The binder covered a mostly helical face of a DUF6966 domain-containing protein from Arthrobacter, along with a neighbouring glycine-rich loop. The binder was a 118-residue nanobody, numbered here sequentially along its chain rather than by an antibody scheme. All structures and binding outcomes below were predicted, and none was measured.

Target sequence: MTSRMAQRAADLAMLLGRYGYESEERYFKSVRASLARAEGDPDALKDVSRSILSAYRGMGSLNDLVIMADGQVDMSANDELTLLLRQLRTTAIELATGGPLR

Starting nanobody: QVQLVETGGGLVQAGGSLRLSCATSGFTGPIFMEGWYRQAPGKERELVASIFDNGFTDYADSVKGRFTISRDNAKNTISLEMNSLKPDDTAVYYCNINPFGSRGRENWGQGTQVTVSS

Predicted structure:
């Protein structure tokens, strides 16, 4: 569960770094780090999950992120980005709202 | 238009401390990262500390353990606490903000000079 979120964050960092989005790459590396620190602590994982979800709100959020290459929308990169962002969001919702505290 | 005002620089002896502040205005969108950068004479500007909207922080290896970035959302300011300063920390320090999708930082303030004497 936590390792799946961490893997999605790592995949996002790698994708965004490849296309020159260095600040976004650092952001997803920070997400990975926050998940690692919360490992084994359900309340901390819930807090990290809520923080991740806040990045999907409003104009200029993750929902507005588009990968451009050579001045053009890169269709395959954006298909991958959309899938990874959806997968990360889905898991974050589950941990923030539905995961039992153990 | 985004305005960035850096303050708090000065002359300090090696081993000393300084606290920089950055006031931001004129931006109304979400910001995922805010950062402190520095530029020494003859060198390129480098990111030394960043703080993300999730509260997580990251630092350049050369300043880890000595510098601390923080944010005060009520005042729209970020700060850089610099301890155990070294002559190599001498530079003009700048702050900046990042919305998602930004690949370049095109608006910069005047910066604030930090000079560390031996």
């Amino acid at each position: 569960m936590t390792s799946r979120m961490a893997q999605r964050a790592a995949d996002l960092a790698m994708l965004l770094g490849r296309y020159g989005y260095e600040s976004e790459e650092r952001y997803f590396k920070s997400v990975r780090a926050s998940l690692a620190r919360a490992e084994g602590d359900p309340d901390a994982l819930k807090d990290v999950s809520r923080s991740i979800l806040s990045a999907y709100r409003g104009m200029g959020s993750l929902n507005d992120l588009v990968i451009m290459a050579d001045g053009q929308v890169d269709m395959s990169a954006n298909d991958e980005l959309t899938l990874l962002l959806r997968q990360l969001r889905t898991t974050a919702i589950e941990l923030a709202t539905g995961g039992p505290l153990r | 238009q985004v305005q960035l005002v850096e303050t708090g620089g000065g002359l300090v002896q090696a081993g000393g401390s300084l606290r920089l502040s950055c006031a931001t205005s004129g931006f109304t969108g979400p910001i995922f990262m805010e950062g402190w950068y520095r530029q020494a004479p003859g060198k390129e500007r480098e990111l030394v500390a960043s703080i993300f909207d999730n509260g997580f922080t990251d630092y350049a290896d050369s300043v880890k353990g000595r510098f601390t970035i923080s944010r005060d959302n009520a005042k729209n300011t970020i700060s850089l606490e610099m301890n155990s300063l070294k002559p190599d920390d001498t530079a003009v320090y700048y702050c900046n903000i990042n919305p998602f999708g930004s690949r370049g930082r095109e608006n910069w303030g005047q910066g604030t000079q930090v000079t560390v004497s031996s």

At the start, the binder's Phe32, Phe52 and Phe56 lay along the target helix running from Ser23 to Arg37. Its Pro30 and Phe100 reached the target's Met59 to Leu62 stretch. Each variant was built on, and compared with, the best design so far, called the current lead.

With P99F, predicted binding was better than that of the starting design. In CDR3, Pro99 had only grazed the target's Glu24, whereas Phe99 rested on the target's Gly60, where the lack of a side chain can let a ring lie close to the backbone. The binder's Phe100 traded the target's Ala55 for Leu65, and its Gly101 lost a backbone hydrogen bond to the target's Glu24. This variant became the current lead.

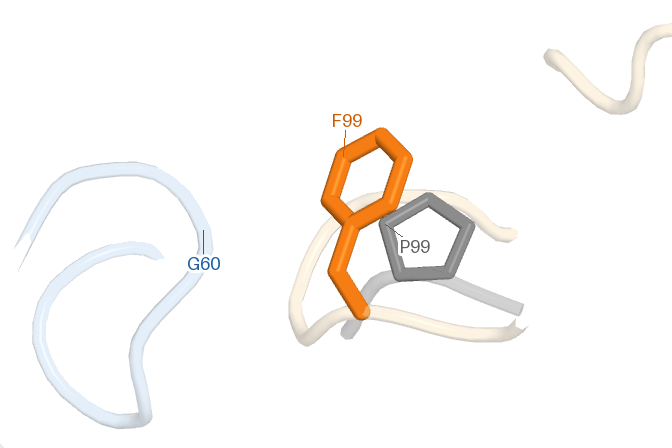
P99F beside target Gly60, with the old side chain in gray, the new one in orange and target residues in blue. Throughout, dashed lines are the polar contacts of just the one model drawn; the text counts only contacts that most of the models share.

F52V+G101R was predicted to be highly detrimental to binding. Phe52 in CDR2 had packed against the target's Arg26, Tyr27 and Ser30, while Gly101 in CDR3 had made only marginal contact. The variant could not be placed on the target with confidence, so neither new contacts nor blame could be assigned.

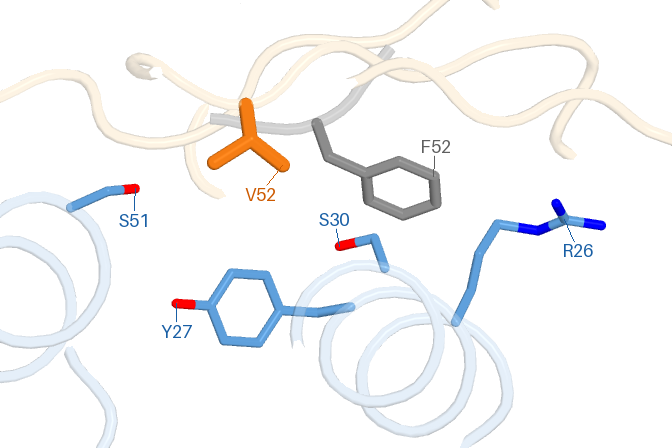
F52V with target Arg26, Tyr27, Ser30 and Ser51.

When F56Y was introduced, predicted affinity held. This CDR2 ring still lay on the target's Ala33 and Arg37, exchanging Ser34 for Ser30. The added hydroxyl found no hydrogen bond on the target, and the current lead was kept.

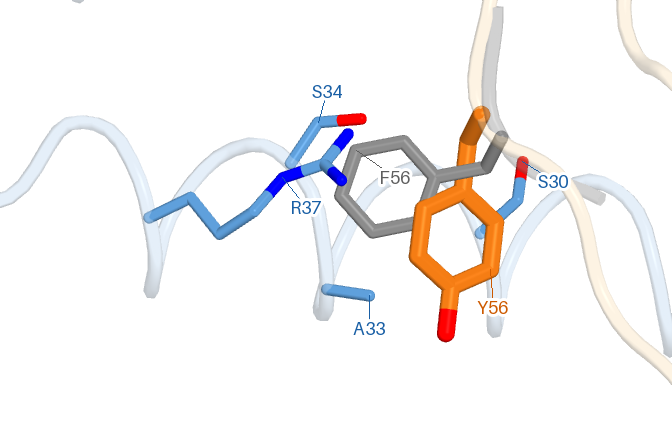
F56Y with target Ser30, Ala33, Ser34 and Arg37.

In the F52L variant, modelled recognition of the target was intact. Leucine only brushed the target's Arg26, Tyr27 and Ser30, against which phenylalanine had packed, while the binder's Arg103 gained contact with the target's Gly20. An aromatic ring was apparently not essential here, but the substitution offered no advantage and was not kept.

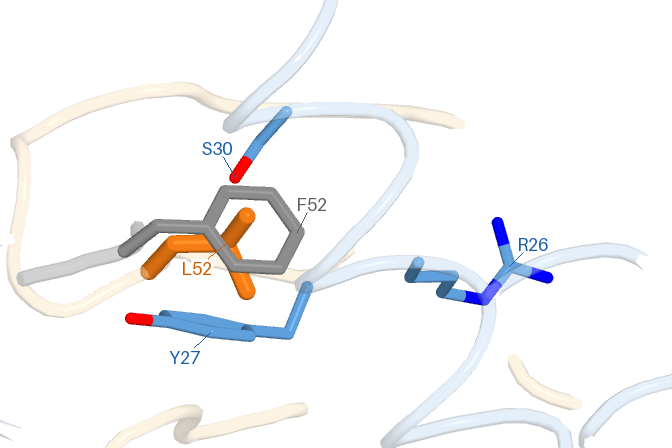
F52L with target Arg26, Tyr27 and Ser30.

Predicted binding after F52S was worse than that of the current lead. Serine hydrogen-bonded to the target's Ser30 but gave up the ring's packing. Taken with the leucine result, this suggested that the position needed some nonpolar bulk, which a small polar group could not replace.

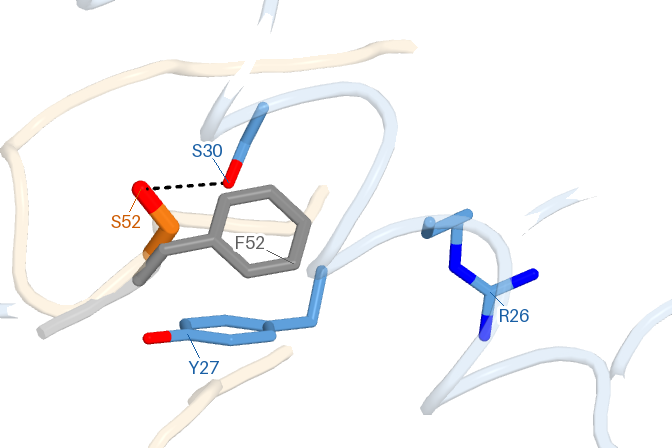
F52S with target Arg26, Tyr27 and Ser30.

P30N was predicted to be highly beneficial for binding. In CDR1, Pro30 had simply rested on the target's Gly60 and Ser61. Asn30 hydrogen-bonded to the backbone of the target's Arg57 and made a backbone-to-backbone hydrogen bond with its Met59. Proline has neither a backbone NH nor a polar side chain, so asparagine probably suited the loop's exposed peptide groups far better. The binder's Phe27 also settled onto the target's Met59, and this variant became the current lead.

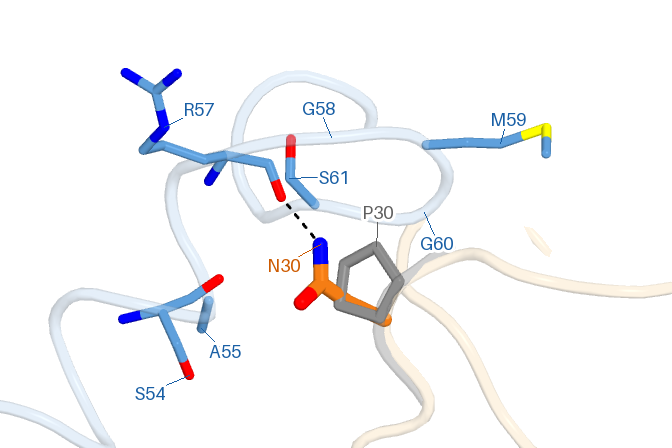
P30N with target Ser54, Ala55 and the loop from Arg57 to Ser61.

When F32K+F52I was introduced, predicted affinity fell sharply. Phe32 in CDR1 had covered the target's Ser23, Glu24 and Tyr27, next to the patch under Phe52. The binder now docked differently, with Lys32 hydrogen-bonded to the backbone of the target's Arg57 and Ile52 against the target's Ser51. Removing both rings may have loosened its hold on the helix, though their effects could not be separated.

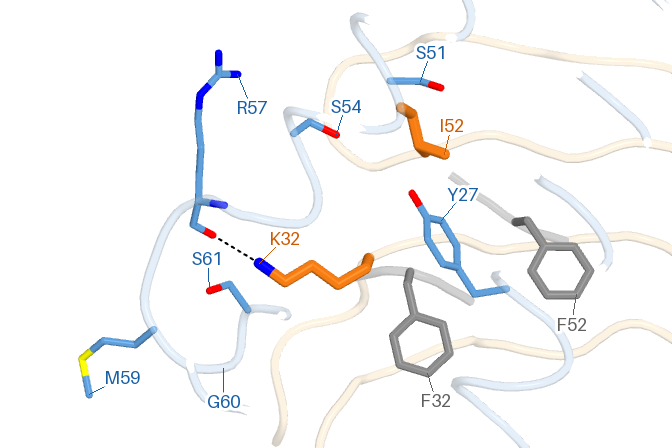
F32K+F52I with target Tyr27, Ser51, Ser54, Arg57 and Met59 to Ser61.

In the F27W+F32I variant, recognition was predicted to be about the same. Trp27 lost the CDR1 contact with the target's Met59, and Ile32 retained only the target's Tyr27. The contacts did not explain why these losses were tolerated, and because the binder sat differently, the result said little about either residue in the original pose. The current lead stayed.

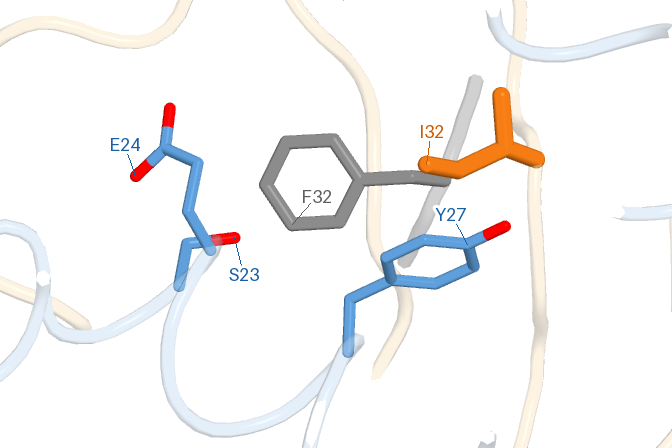
F32I with target Ser23, Glu24 and Tyr27.

Predicted binding after F32W was far worse than that of the current lead. Tryptophan covered the same target residues as phenylalanine, but the binder's Phe52 lost the target's Tyr27 and its Phe100 lost Leu65. The larger ring may have disturbed its neighbours, a cost that a new hydrogen bond from the binder's Asn54 to the target's Ser34 did not offset.

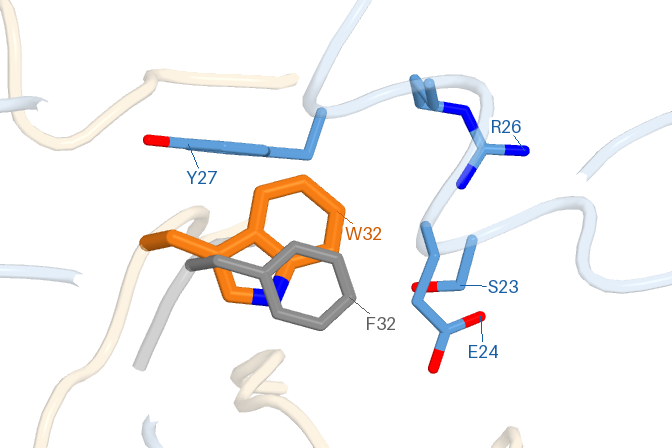
F32W with target Ser23, Glu24, Arg26 and Tyr27.

For modelled binding, F56I was beneficial. Isoleucine kept the contacts with the target's Ala33, Ser34 and Arg37 and added Ser30. A compact, branched side chain plausibly fitted this stretch of mostly small helix residues more closely than either ring had. This variant became the current lead.

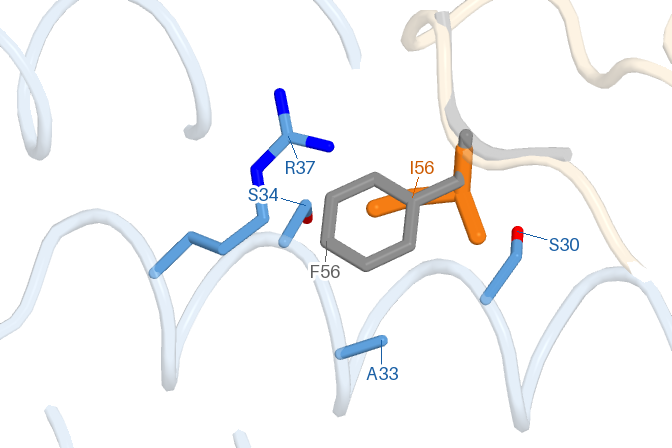
F56I with target Ser30, Ala33, Ser34 and Arg37.

When F32M+D58V was introduced, predicted affinity fell. The binder shifted: Met32 kept the target's Tyr27 but moved toward Ser54 and Ala55, while CDR2 position 58 left the edge of the target's Arg26 for Ser34. The binder's Asn30 lost its hydrogen bonds to the target loop, and its Phe27 lost Met59. That probably outweighed new contacts along the helix, but neither substitution could be singled out.

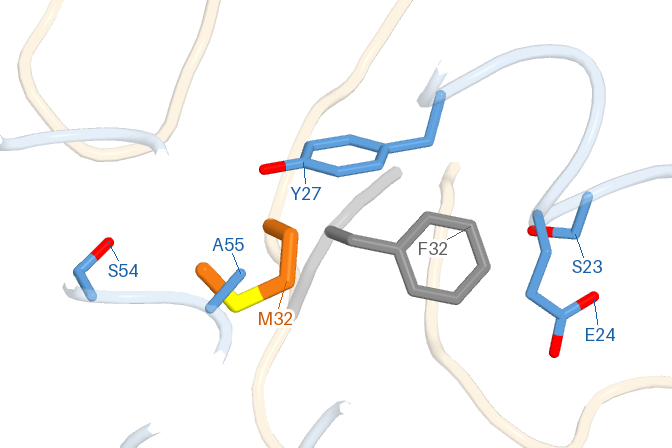
F32M with target Ser23, Glu24, Tyr27, Ser54 and Ala55.

In the F32Y+N54D variant, predicted recognition was much poorer. Tyr32 preserved the ring's packing and added a hydrogen bond to the backbone of the target's Glu24. In CDR2, Asn54 had hydrogen-bonded to the side chain and backbone of the target's Ser30, whereas Asp54 bonded to Ser34. Losing the amide donor or partly burying a hydroxyl might have been costly, but the contacts did not settle the matter.

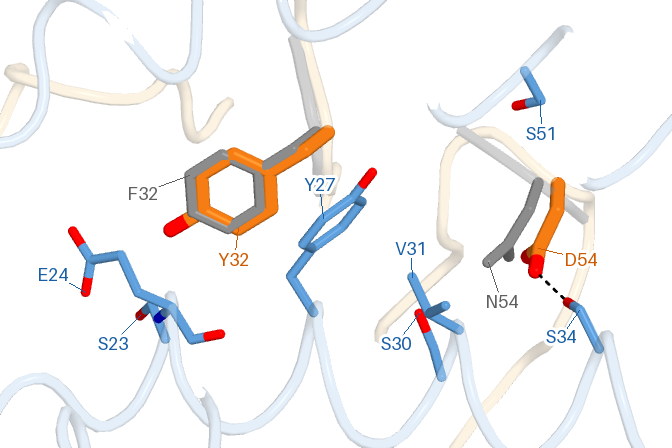
F32Y+N54D with target Ser23, Glu24, Tyr27, Ser30, Val31, Ser34 and Ser51.

Predicted binding after E34R+D58E was better than that of the current lead. Position 34 in CDR1 made no stable target contact with either residue. Asp58 had barely reached the target's Arg26, but the longer Glu58 formed a salt bridge with it. That was the likelier source of the gain, although an indirect effect of the charge reversal at 34 could not be excluded. Both substitutions were carried into the current lead.

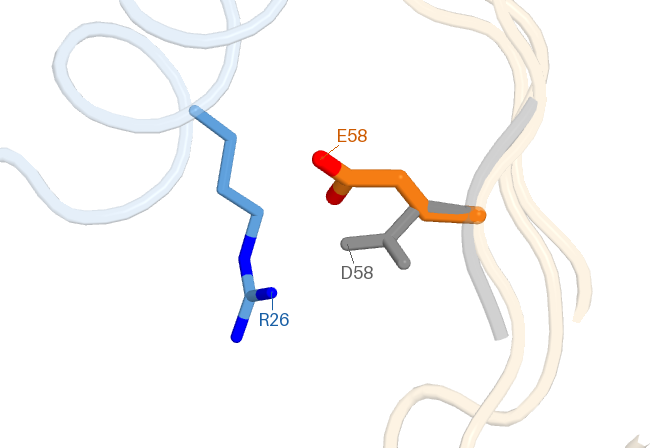
D58E with target Arg26.

F27T+M33N was predicted to be detrimental to binding. Thr27 gave up the packing on the target's Met59, while CDR1 position 33 remained marginal. The binder also lost a hydrogen bond from Asn30 to the Met59 backbone, and its Leu47 and Phe100 lost the target's Arg26 and Leu65, respectively. New hydrogen bonds to the target's Arg26 and Glu24 evidently did not compensate, and the cost could not be divided between the substitutions.

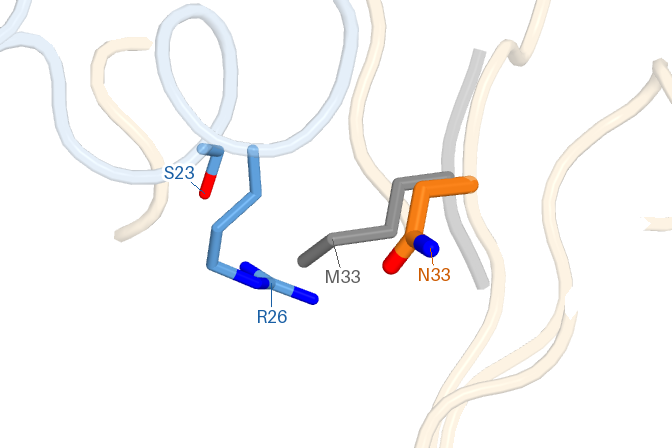
M33N with target Ser23 and Arg26.

When D53W was introduced, predicted affinity dropped steeply. Asp53 in CDR2 had only skimmed the target's Tyr27, whereas tryptophan packed against both Tyr27 and Ala55. The binder shifted, however, losing the Asn30 hydrogen bonds and the Phe27 contact with the target loop. The bulky ring seemed to gain local packing at the expense of that anchorage.

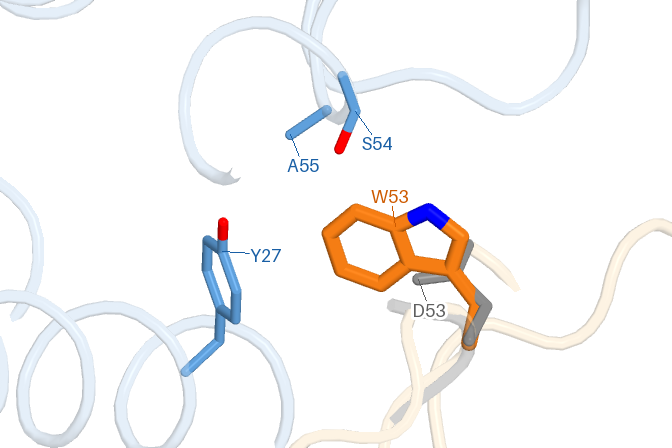
D53W with target Tyr27, Ser54 and Ala55, with the old binder laid onto the new pose.

In the F52M+N54Y variant, modelled recognition was poorer. Met52 kept the target's Arg26 and Tyr27 but not Ser30. Tyr54 abandoned the hydrogen bond to the target's Ser30 for one to Tyr27, and packed among the target's Tyr27, Val31, Ser51 and Ile52. Meanwhile the binder's Ile56 lost the target's Ala33 and Ser34, suggesting that the pair had unsettled CDR2 on the helix.

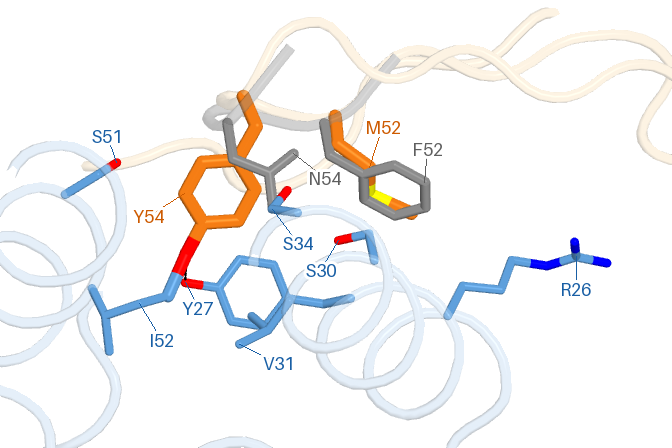
F52M+N54Y with target Arg26, Tyr27, Ser30, Val31, Ser34, Ser51 and Ile52.

Predicted binding after F32M+I56S was worse than that of the current lead. Met32 retained the contacts of phenylalanine, but Ser56 hardly reached the helix that isoleucine had covered. The binder's Phe100 also lost the target's Glu24 and Leu65. Reduced packing at 56 was a plausible cause, though methionine at 32 may have contributed.

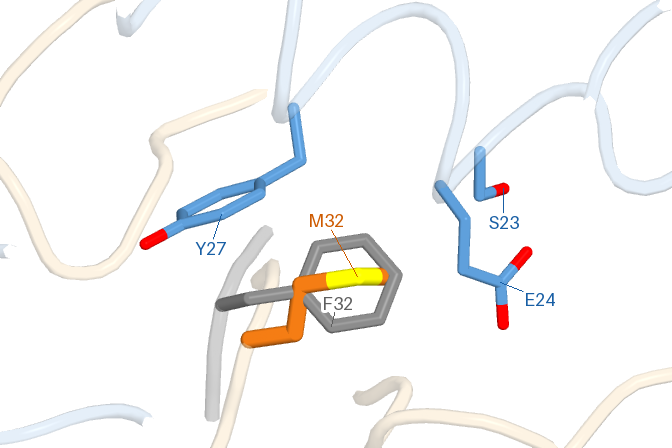
F32M with target Ser23, Glu24 and Tyr27.

The best design overall carried P30N+E34R+F56I+D58E+P99F. It was predicted to bind far better than the starting nanobody, with a confidently modelled interface.

Final sequence: QVQLVETGGGLVQAGGSLRLSCATSGFTGNIFMRGWYRQAPGKERELVASIFDNGITEYADSVKGRFTISRDNAKNTISLEMNSLKPDDTAVYYCNINFFGSRGRENWGQGTQVTVSS

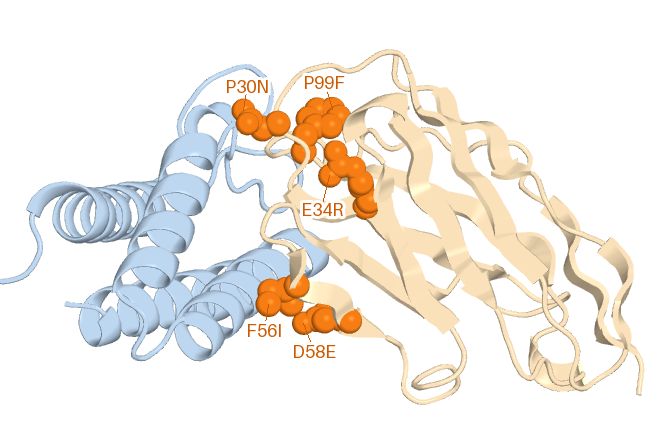
The final complex, with the target in pale blue, the binder in pale orange and side chains that differ from the start as orange spheres.

The predictions favored a binder that held the target's loop and helix together. At the loop, they favored asparagine at binder position 30, bonding to the backbone of the target's Arg57 and Met59, with phenylalanines at 27, 99 and 100 covering the target's Met59 to Leu62 and Leu65. Phe100 was never varied, so its role was inferred from contacts alone.

Along the helix, the predictions favored phenylalanine at binder position 32, phenylalanine or leucine at 52, and a compact hydrophobic isoleucine at 56. The preferred polar partners were the binder's Asn54 for the target's Ser30 and Glu58 for its Arg26, though both were tested only in pairs. They disfavored tryptophan at 32 or 53, serine at 52, and changes that pulled Asn30 off the loop backbone, even when those changes added contacts elsewhere.